Client: The target is a bacterial DUF4440 domain-containing protein, with this sequence: MQQTDLAPDRTQDIQTLEDLNRHYVRSAEQSDAAWYQEHLAEDFLSSHRDGSIVDRAGFLQRISGPYPGTNLQAVDVQIRLVGELALIHAGFRYKSLDGKWGSGRYTDIYARRQQRWLCVSAHFNRF

The starting minibinder is: SEAERRKRKEIKRLKINLSYASAPLAKELRKGDGSEANRSYIAALRIQIGKIQARLAEVRASN

Here is the predicted structure of the unmutated complex.
Amino acid sequence: MQQTDLAPDRTQDIQTLEDLNRHYVRSAEQSDAAWYQEHLAEDFLSSHRDGSIVDRAGFLQRISGPYPGTNLQAVDVQIRLVGELALIHAGFRYKSLDGKWGSGRYTDIYARRQQRWLCVSAHFNRF
Amino acid sequence: SEAERRKRKEIKRLKINLSYASAPLAKELRKGDGSEANRSYIAALRIQIGKIQARLAEVRASN
Repeated sequence: MQQTDLAPDRTQDIQTLEDLNRHYVRSAEQSDAAWYQEHLAEDFLSSHRDGSIVDRAGFLQRISGPYPGTNLQAVDVQIRLVGELALIHAGFRYKSLDGKWGSGRYTDIYARRQQRWLCVSAHFNRF
Repeated sequence: SEAERRKRKEIKRLKINLSYASAPLAKELRKGDGSEANRSYIAALRIQIGKIQARLAEVRASN
């Protein structure tokens, strides 16, 4: 028998992941490497529009400088629980330094490890 | 106290962020190739480091 009969409290997980998503977005805008150091898994990989894949150390280095915009916000957030994984699909909007609004989308994957949600994968594309 | 604990945690966070910005600045300065990308990244890192240092001074001075 391979079916699990566990019915976890998905309401609390959704609330936790909503909070994590909010901090993820704020930390990108604020260049808060300390938040990412705490919440990215050791095996984290990020996929980028230019075709590159960046590991945890590379991602931490990339977000250490000032974000090239303001008013970064997530929109249309959808959180899906798939077993021990959680997928966050969202759009984002930002105001670029020249005053124009930009946008993009991202998908982040969190895994429950040692009773914590850690981000194991990210993919975002600025339009 | 709770206030002092929050102050120490914020100082720790700012020190971590300062470290993440300082190491690549040192590397780009050693590279020093004069390119626009090199100059632009150095300028961005100096601005970010200055903000972290100013915030550290504010937090250390608060009670």

Consultant: Every structure and every effect on binding here is predicted from a computed model of the interface, not measured.

Client: What does K to Q at position 27 of the binder do?

Consultant: It is predicted to be tolerated. K27, in the first helix, has no lasting contact with the target, and glutamine only grazes target Q61. The starting design remains the parent, the best design so far, on which each variant is built.

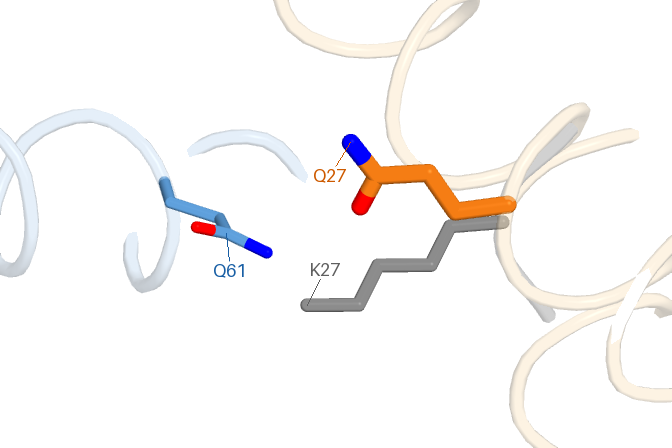
K to Q at position 27 near target Q61, with the old side chain gray, the new one orange and the target blue. Throughout, dashed lines are the polar contacts of just the one model drawn; the text counts only contacts that most of the models share.

Client: And Y to R at position 20?

Consultant: The modelled interface deteriorates sharply. Y20 rests against target A33 and L60 and hydrogen-bonds to target Q37, while its backbone bonds to target S64. With arginine the binder cannot be placed reliably, perhaps because a flexible, charged side chain suits that nonpolar patch poorly.

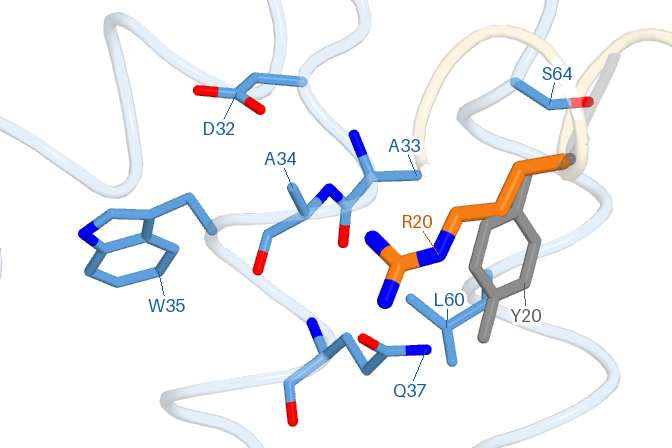
Y to R at position 20, overlaid on the parent's pose, with target residues including A33, Q37 and L60.

Client: How about A to T at position 21?

Consultant: Predicted affinity is about the same. Alanine brushes target S64, and threonine hydrogen-bonds to that residue's backbone without evident benefit, so the parent keeps alanine.

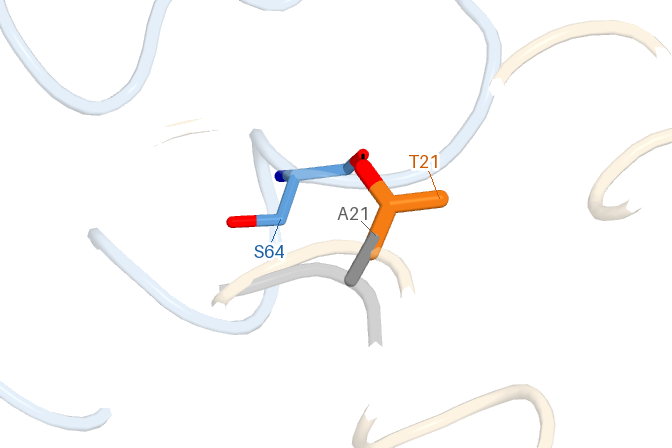
A to T at position 21, beside target S64.

Client: What happens with I to W at position 16?

Consultant: This swap is predicted to be very damaging. I16 sits against target A34, whereas the tryptophan variant has no dependable binding arrangement. The large ring may not fit there.

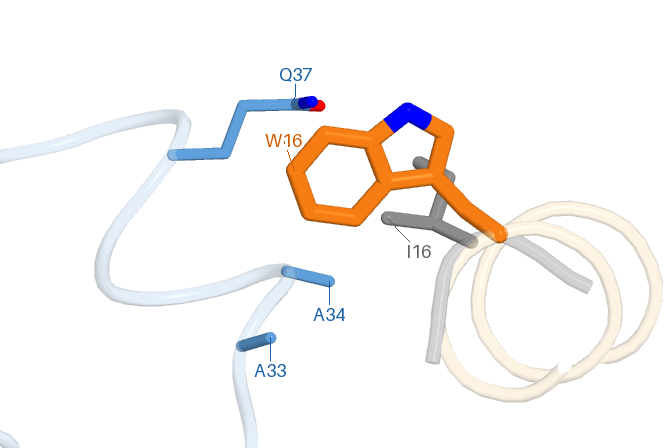
I to W at position 16, overlaid on the parent's pose, with target A33, A34 and Q37.

Client: And I to R at position 16?

Consultant: Predicted affinity is much lower. The packing against target A34 again gives way to an uncertain placement, which suggests that this spot needs something compact and nonpolar.

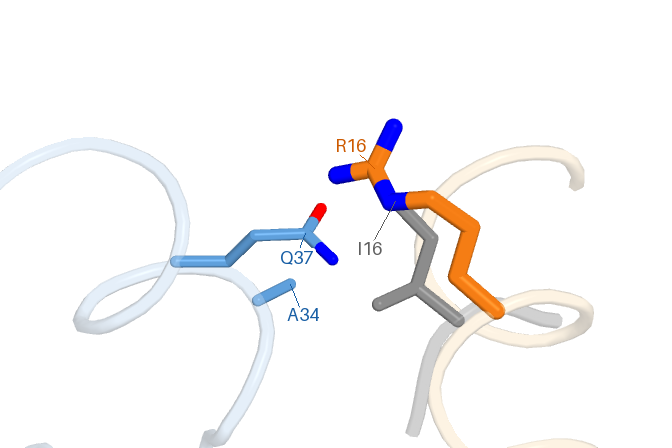
I to R at position 16, overlaid on the parent's pose, with target A34 and Q37.

Client: What about R to E at position 13?

Consultant: It is predicted to diminish binding greatly. R13 forms a salt bridge with target D32 and leans on target A34. Glutamate leaves the binder without a convincing position, plausibly because two negative charges would now face each other.

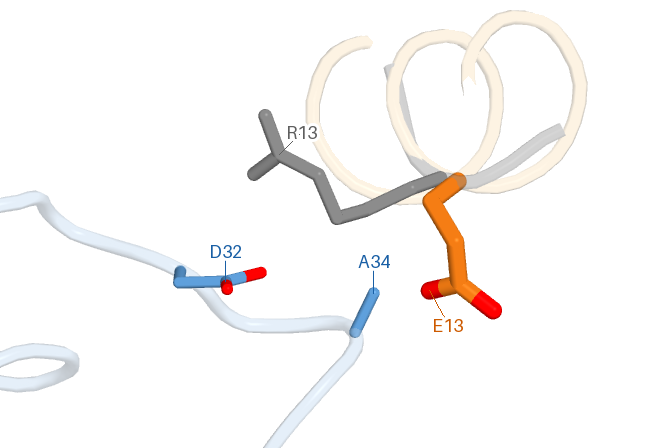
R to E at position 13, overlaid on the parent's pose, with target D32 and A34.

Client: How does A to L at position 21 fare?

Consultant: The modelled interface deteriorates. Alanine lightly touches target S64, and with leucine the complex becomes uncertain. Since threonine is accepted, leucine may simply exceed the available room.

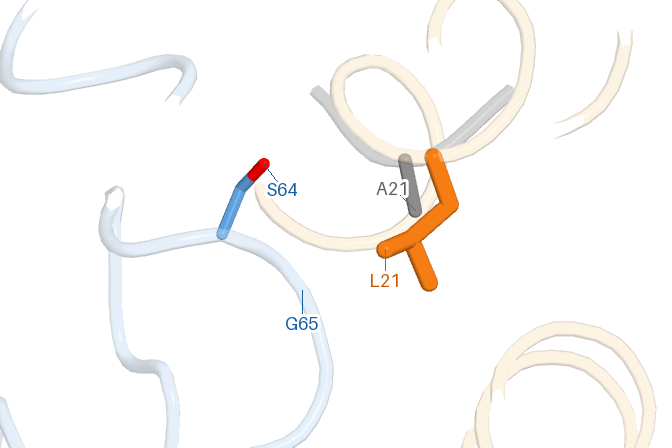
A to L at position 21, with target S64 and G65.

Client: What about Y to F at position 20?

Consultant: The modelled interface improves, and this variant becomes the parent. Removing the hydroxyl costs the hydrogen bond to target Q37, but the ring still lies against target A33 and L60. F20 also packs against target S64 and keeps the backbone bond to it. Taken with the arginine result, this suggests that the nonpolar ring is what counts.

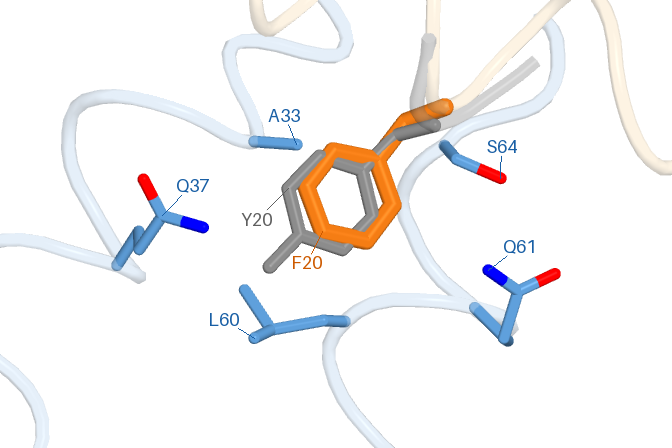
Y to F at position 20, with target A33, Q37, L60, Q61 and S64.

Client: And P to V at position 24?

Consultant: It is predicted to boost binding greatly, so the new parent carries both F20 and V24. Proline only skims target Q61 and S64, while valine settles against Q61. Elsewhere, binder Y41 gains contact with target P66, and binder F20 loses its backbone bond to target S64. Proline lacks the backbone NH that helices use for hydrogen bonding, so the gain could reflect a more regular helix, the new packing, or both.

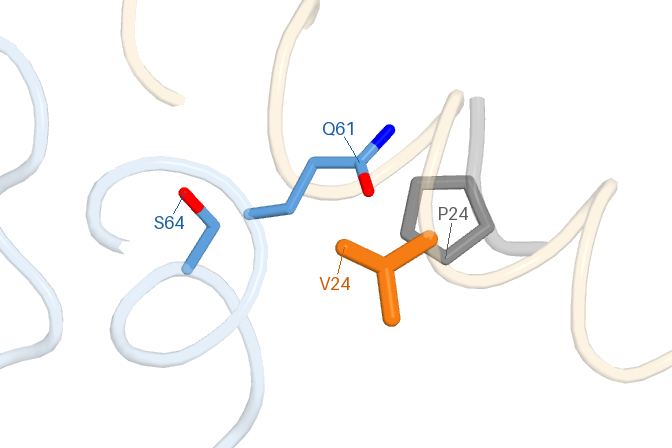
P to V at position 24, with target Q61 and S64.

Client: What does N to D at position 17 do?

Consultant: Predicted affinity is far lower. N17 packs against and hydrogen-bonds to target D32, and also bonds to the backbone of target A33 and A34. The variant docks differently, with D17 against target L97. Aspartate lacks the amide's hydrogen-bond donor and is probably repelled by target D32.

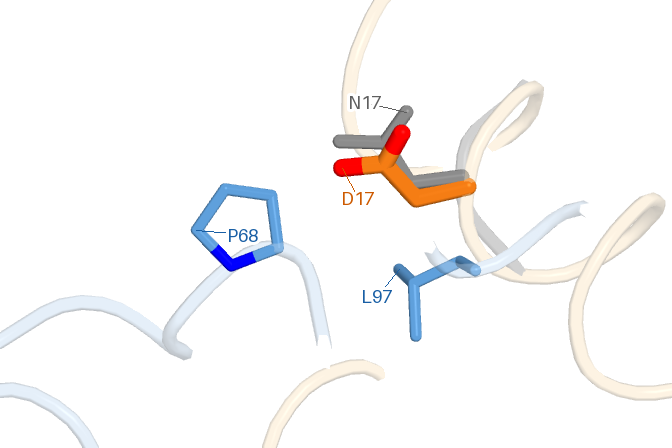
N to D at position 17, with the parent overlaid on the new pose near target P68 and L97.

Client: How about L to K at position 45?

Consultant: The modelled interface deteriorates badly. L45, in the second helix, rests on target P66. Lysine contacts target G65 and P66 and hydrogen-bonds to target S31 and the S64 backbone. Other contacts appear too, including a salt bridge from binder K9 to target E38. However, binder V24 leaves target Q61, and binder Q48 loses its hold on target S64 and G65. Those losses, or the cost of partly burying a charge, may outweigh the additions.

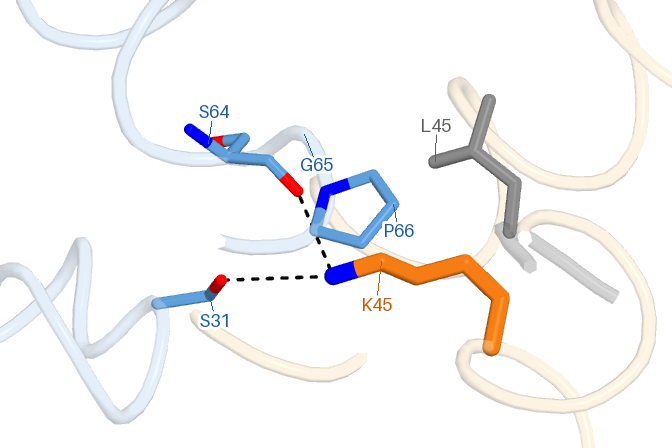
L to K at position 45, with target S31, S64, G65 and P66.

Client: And L to S at position 45?

Consultant: This one is predicted to be tolerated, and the parent stands. Serine hardly reaches target P66, and binder V24 moves from target Q61 to S64 and G65. Leucine's bulk seems dispensable, so the trouble with lysine probably comes from what it introduces.

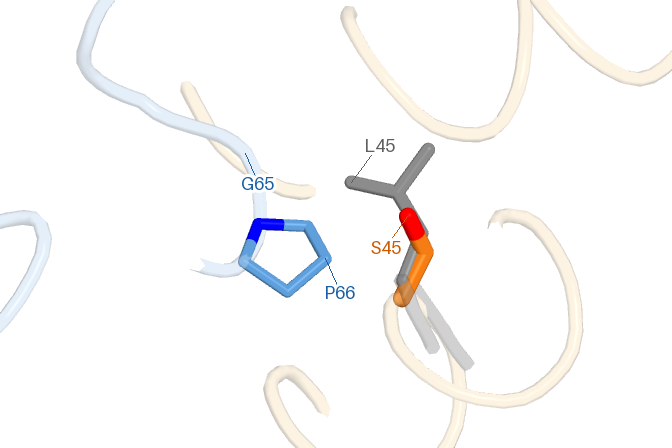
L to S at position 45, with target G65 and P66.

Client: What about I to V at position 16?

Consultant: The modelled interface holds steady, and isoleucine stays. Valine meets target A34 just as isoleucine does, consistent with a preference for compact nonpolar side chains.

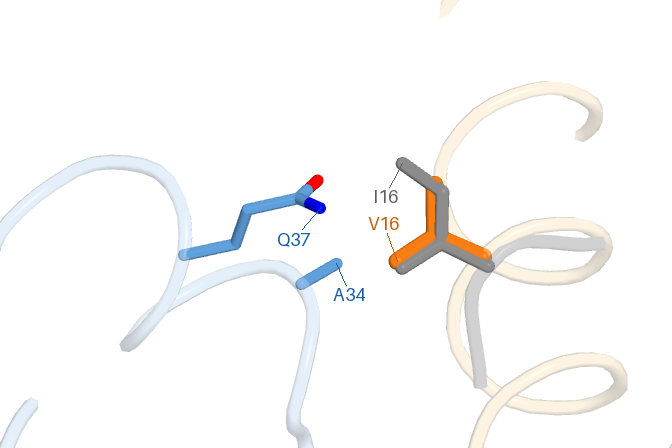
I to V at position 16, with target A34 and Q37.

Client: And K to G at position 27?

Consultant: Predicted affinity hardly moves, so the swap is not kept. In this parent K27 grazes target Q61, and glycine gives up that apparently unimportant touch.

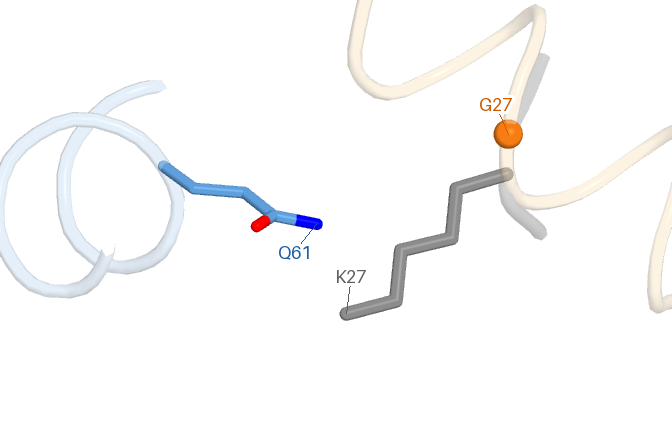
K to G at position 27, near target Q61.

Client: How does N to L at position 17 fare?

Consultant: It is predicted to be severely damaging. The hydrogen bonds to target D32, A33 and A34 disappear, and the binder sits differently, with L17 against target L97. Leucine is uncharged, so losing the amide's bonding pattern is the likelier common cause for both swaps here.

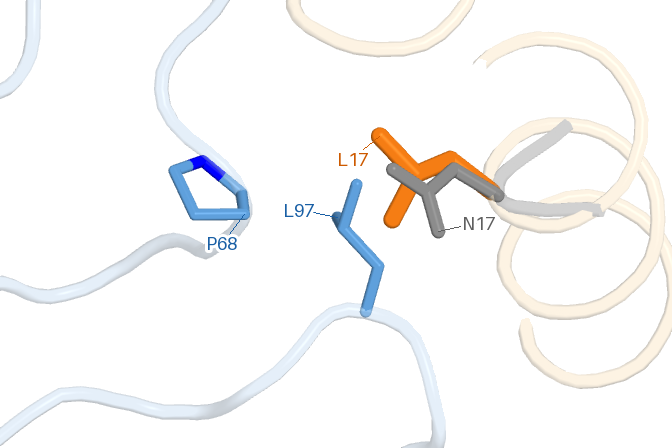
N to L at position 17, with the parent overlaid on the new pose near target P68 and L97.

Client: What does Q to L at position 48 do?

Consultant: The modelled interface is about as good as before, and glutamine stays. Both side chains lie against target G65 and P66. Leucine trades the hydrogen bond to the target's S64 backbone for packing against target S31, which may compensate.

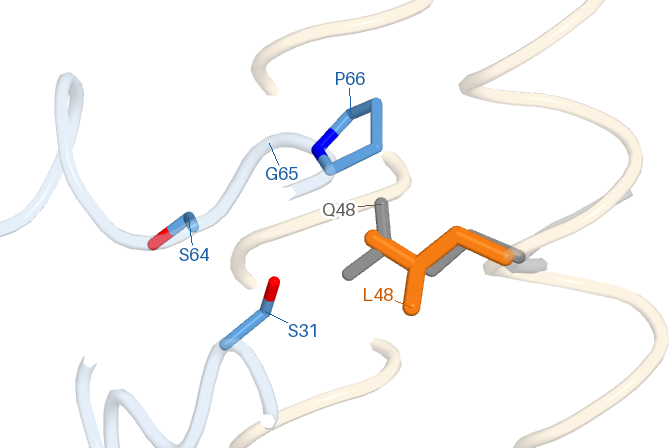
Q to L at position 48, with target S31, S64, G65 and P66.

Client: What about R to Q at position 13?

Consultant: Predicted affinity is much lower. The binder shifts, and glutamine holds no stable contact in place of arginine's with target D32 and A34. Polarity without positive charge appears insufficient.

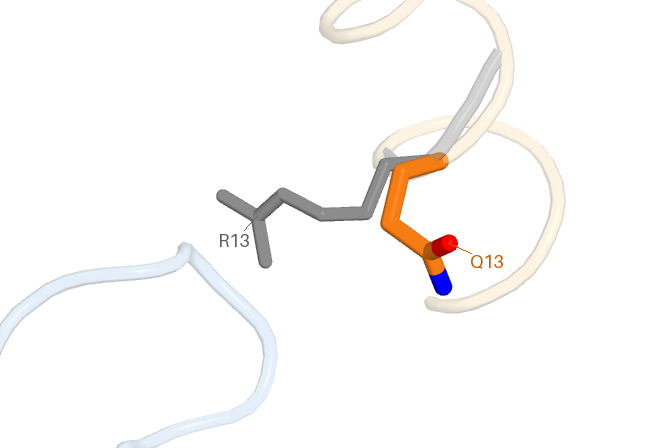
R to Q at position 13, with the parent overlaid on the new pose and no target residue near enough to draw.

Client: And R to M at position 13?

Consultant: It is predicted to diminish binding steeply. Again the binder moves, and methionine finds no lasting partner. Every replacement tried here removes the positive charge, which points to the salt bridge with target D32 as an anchor.

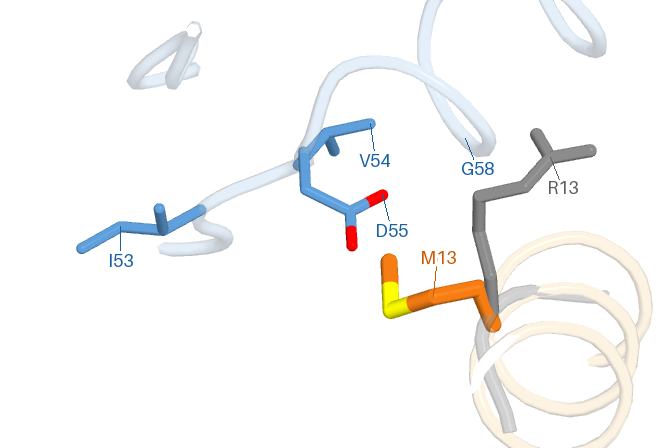
R to M at position 13, with the parent overlaid on the new pose near target I53, V54, D55 and G58.

Client: How about A to G at position 21?

Consultant: The swap is predicted to be tolerated, leaving the parent unchanged. Glycine, like alanine, only brushes target S64. Binder Q48 gains a hydrogen bond to target S31 and loses its packing against target G65.

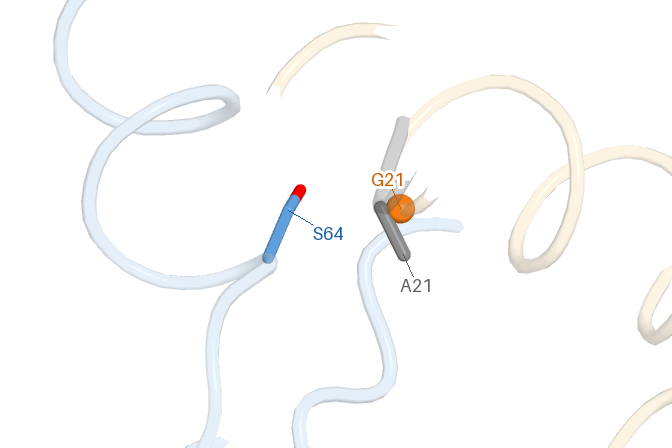
A to G at position 21, beside target S64.

Client: Which design is best overall?

Consultant: The one combining Y to F at position 20 with P to V at position 24. Its interface is modelled with confidence, and its predicted affinity is far higher than the starting design's. Its sequence is: SEAERRKRKEIKRLKINLSFASAVLAKELRKGDGSEANRSYIAALRIQIGKIQARLAEVRASN

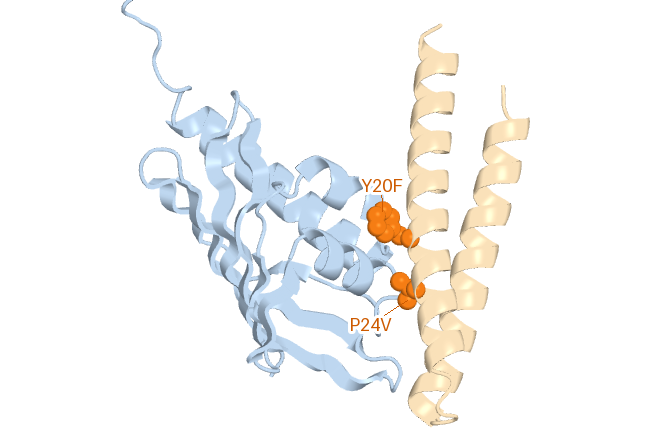
The whole final complex, with the target pale blue, the binder pale orange and the changed side chains, F20 and V24, as orange spheres.

Client: So what does this target want from a binder?

Consultant: The predictions favor a precise polar anchor on the binder's first helix: R13 paired with target D32, and N17 bonded to target D32 and the backbone of A33 and A34. Beside it they favor fitted nonpolar side chains: isoleucine or valine at position 16 against target A34, phenylalanine at 20 against target A33 and L60, and valine rather than proline at 24, by target Q61.

On the second helix, binder Y41, L45 and Q48 cover the target loop around P66, with serine accepted at 45 and leucine at 48. Position 27 seems to matter little, and 21 takes glycine, alanine or threonine. The predictions argue against replacing R13 or N17, and against tryptophan or arginine at 16, arginine at 20, leucine at 21 and lysine at 45. Extra hydrogen bonds alone do not ensure a better modelled interface.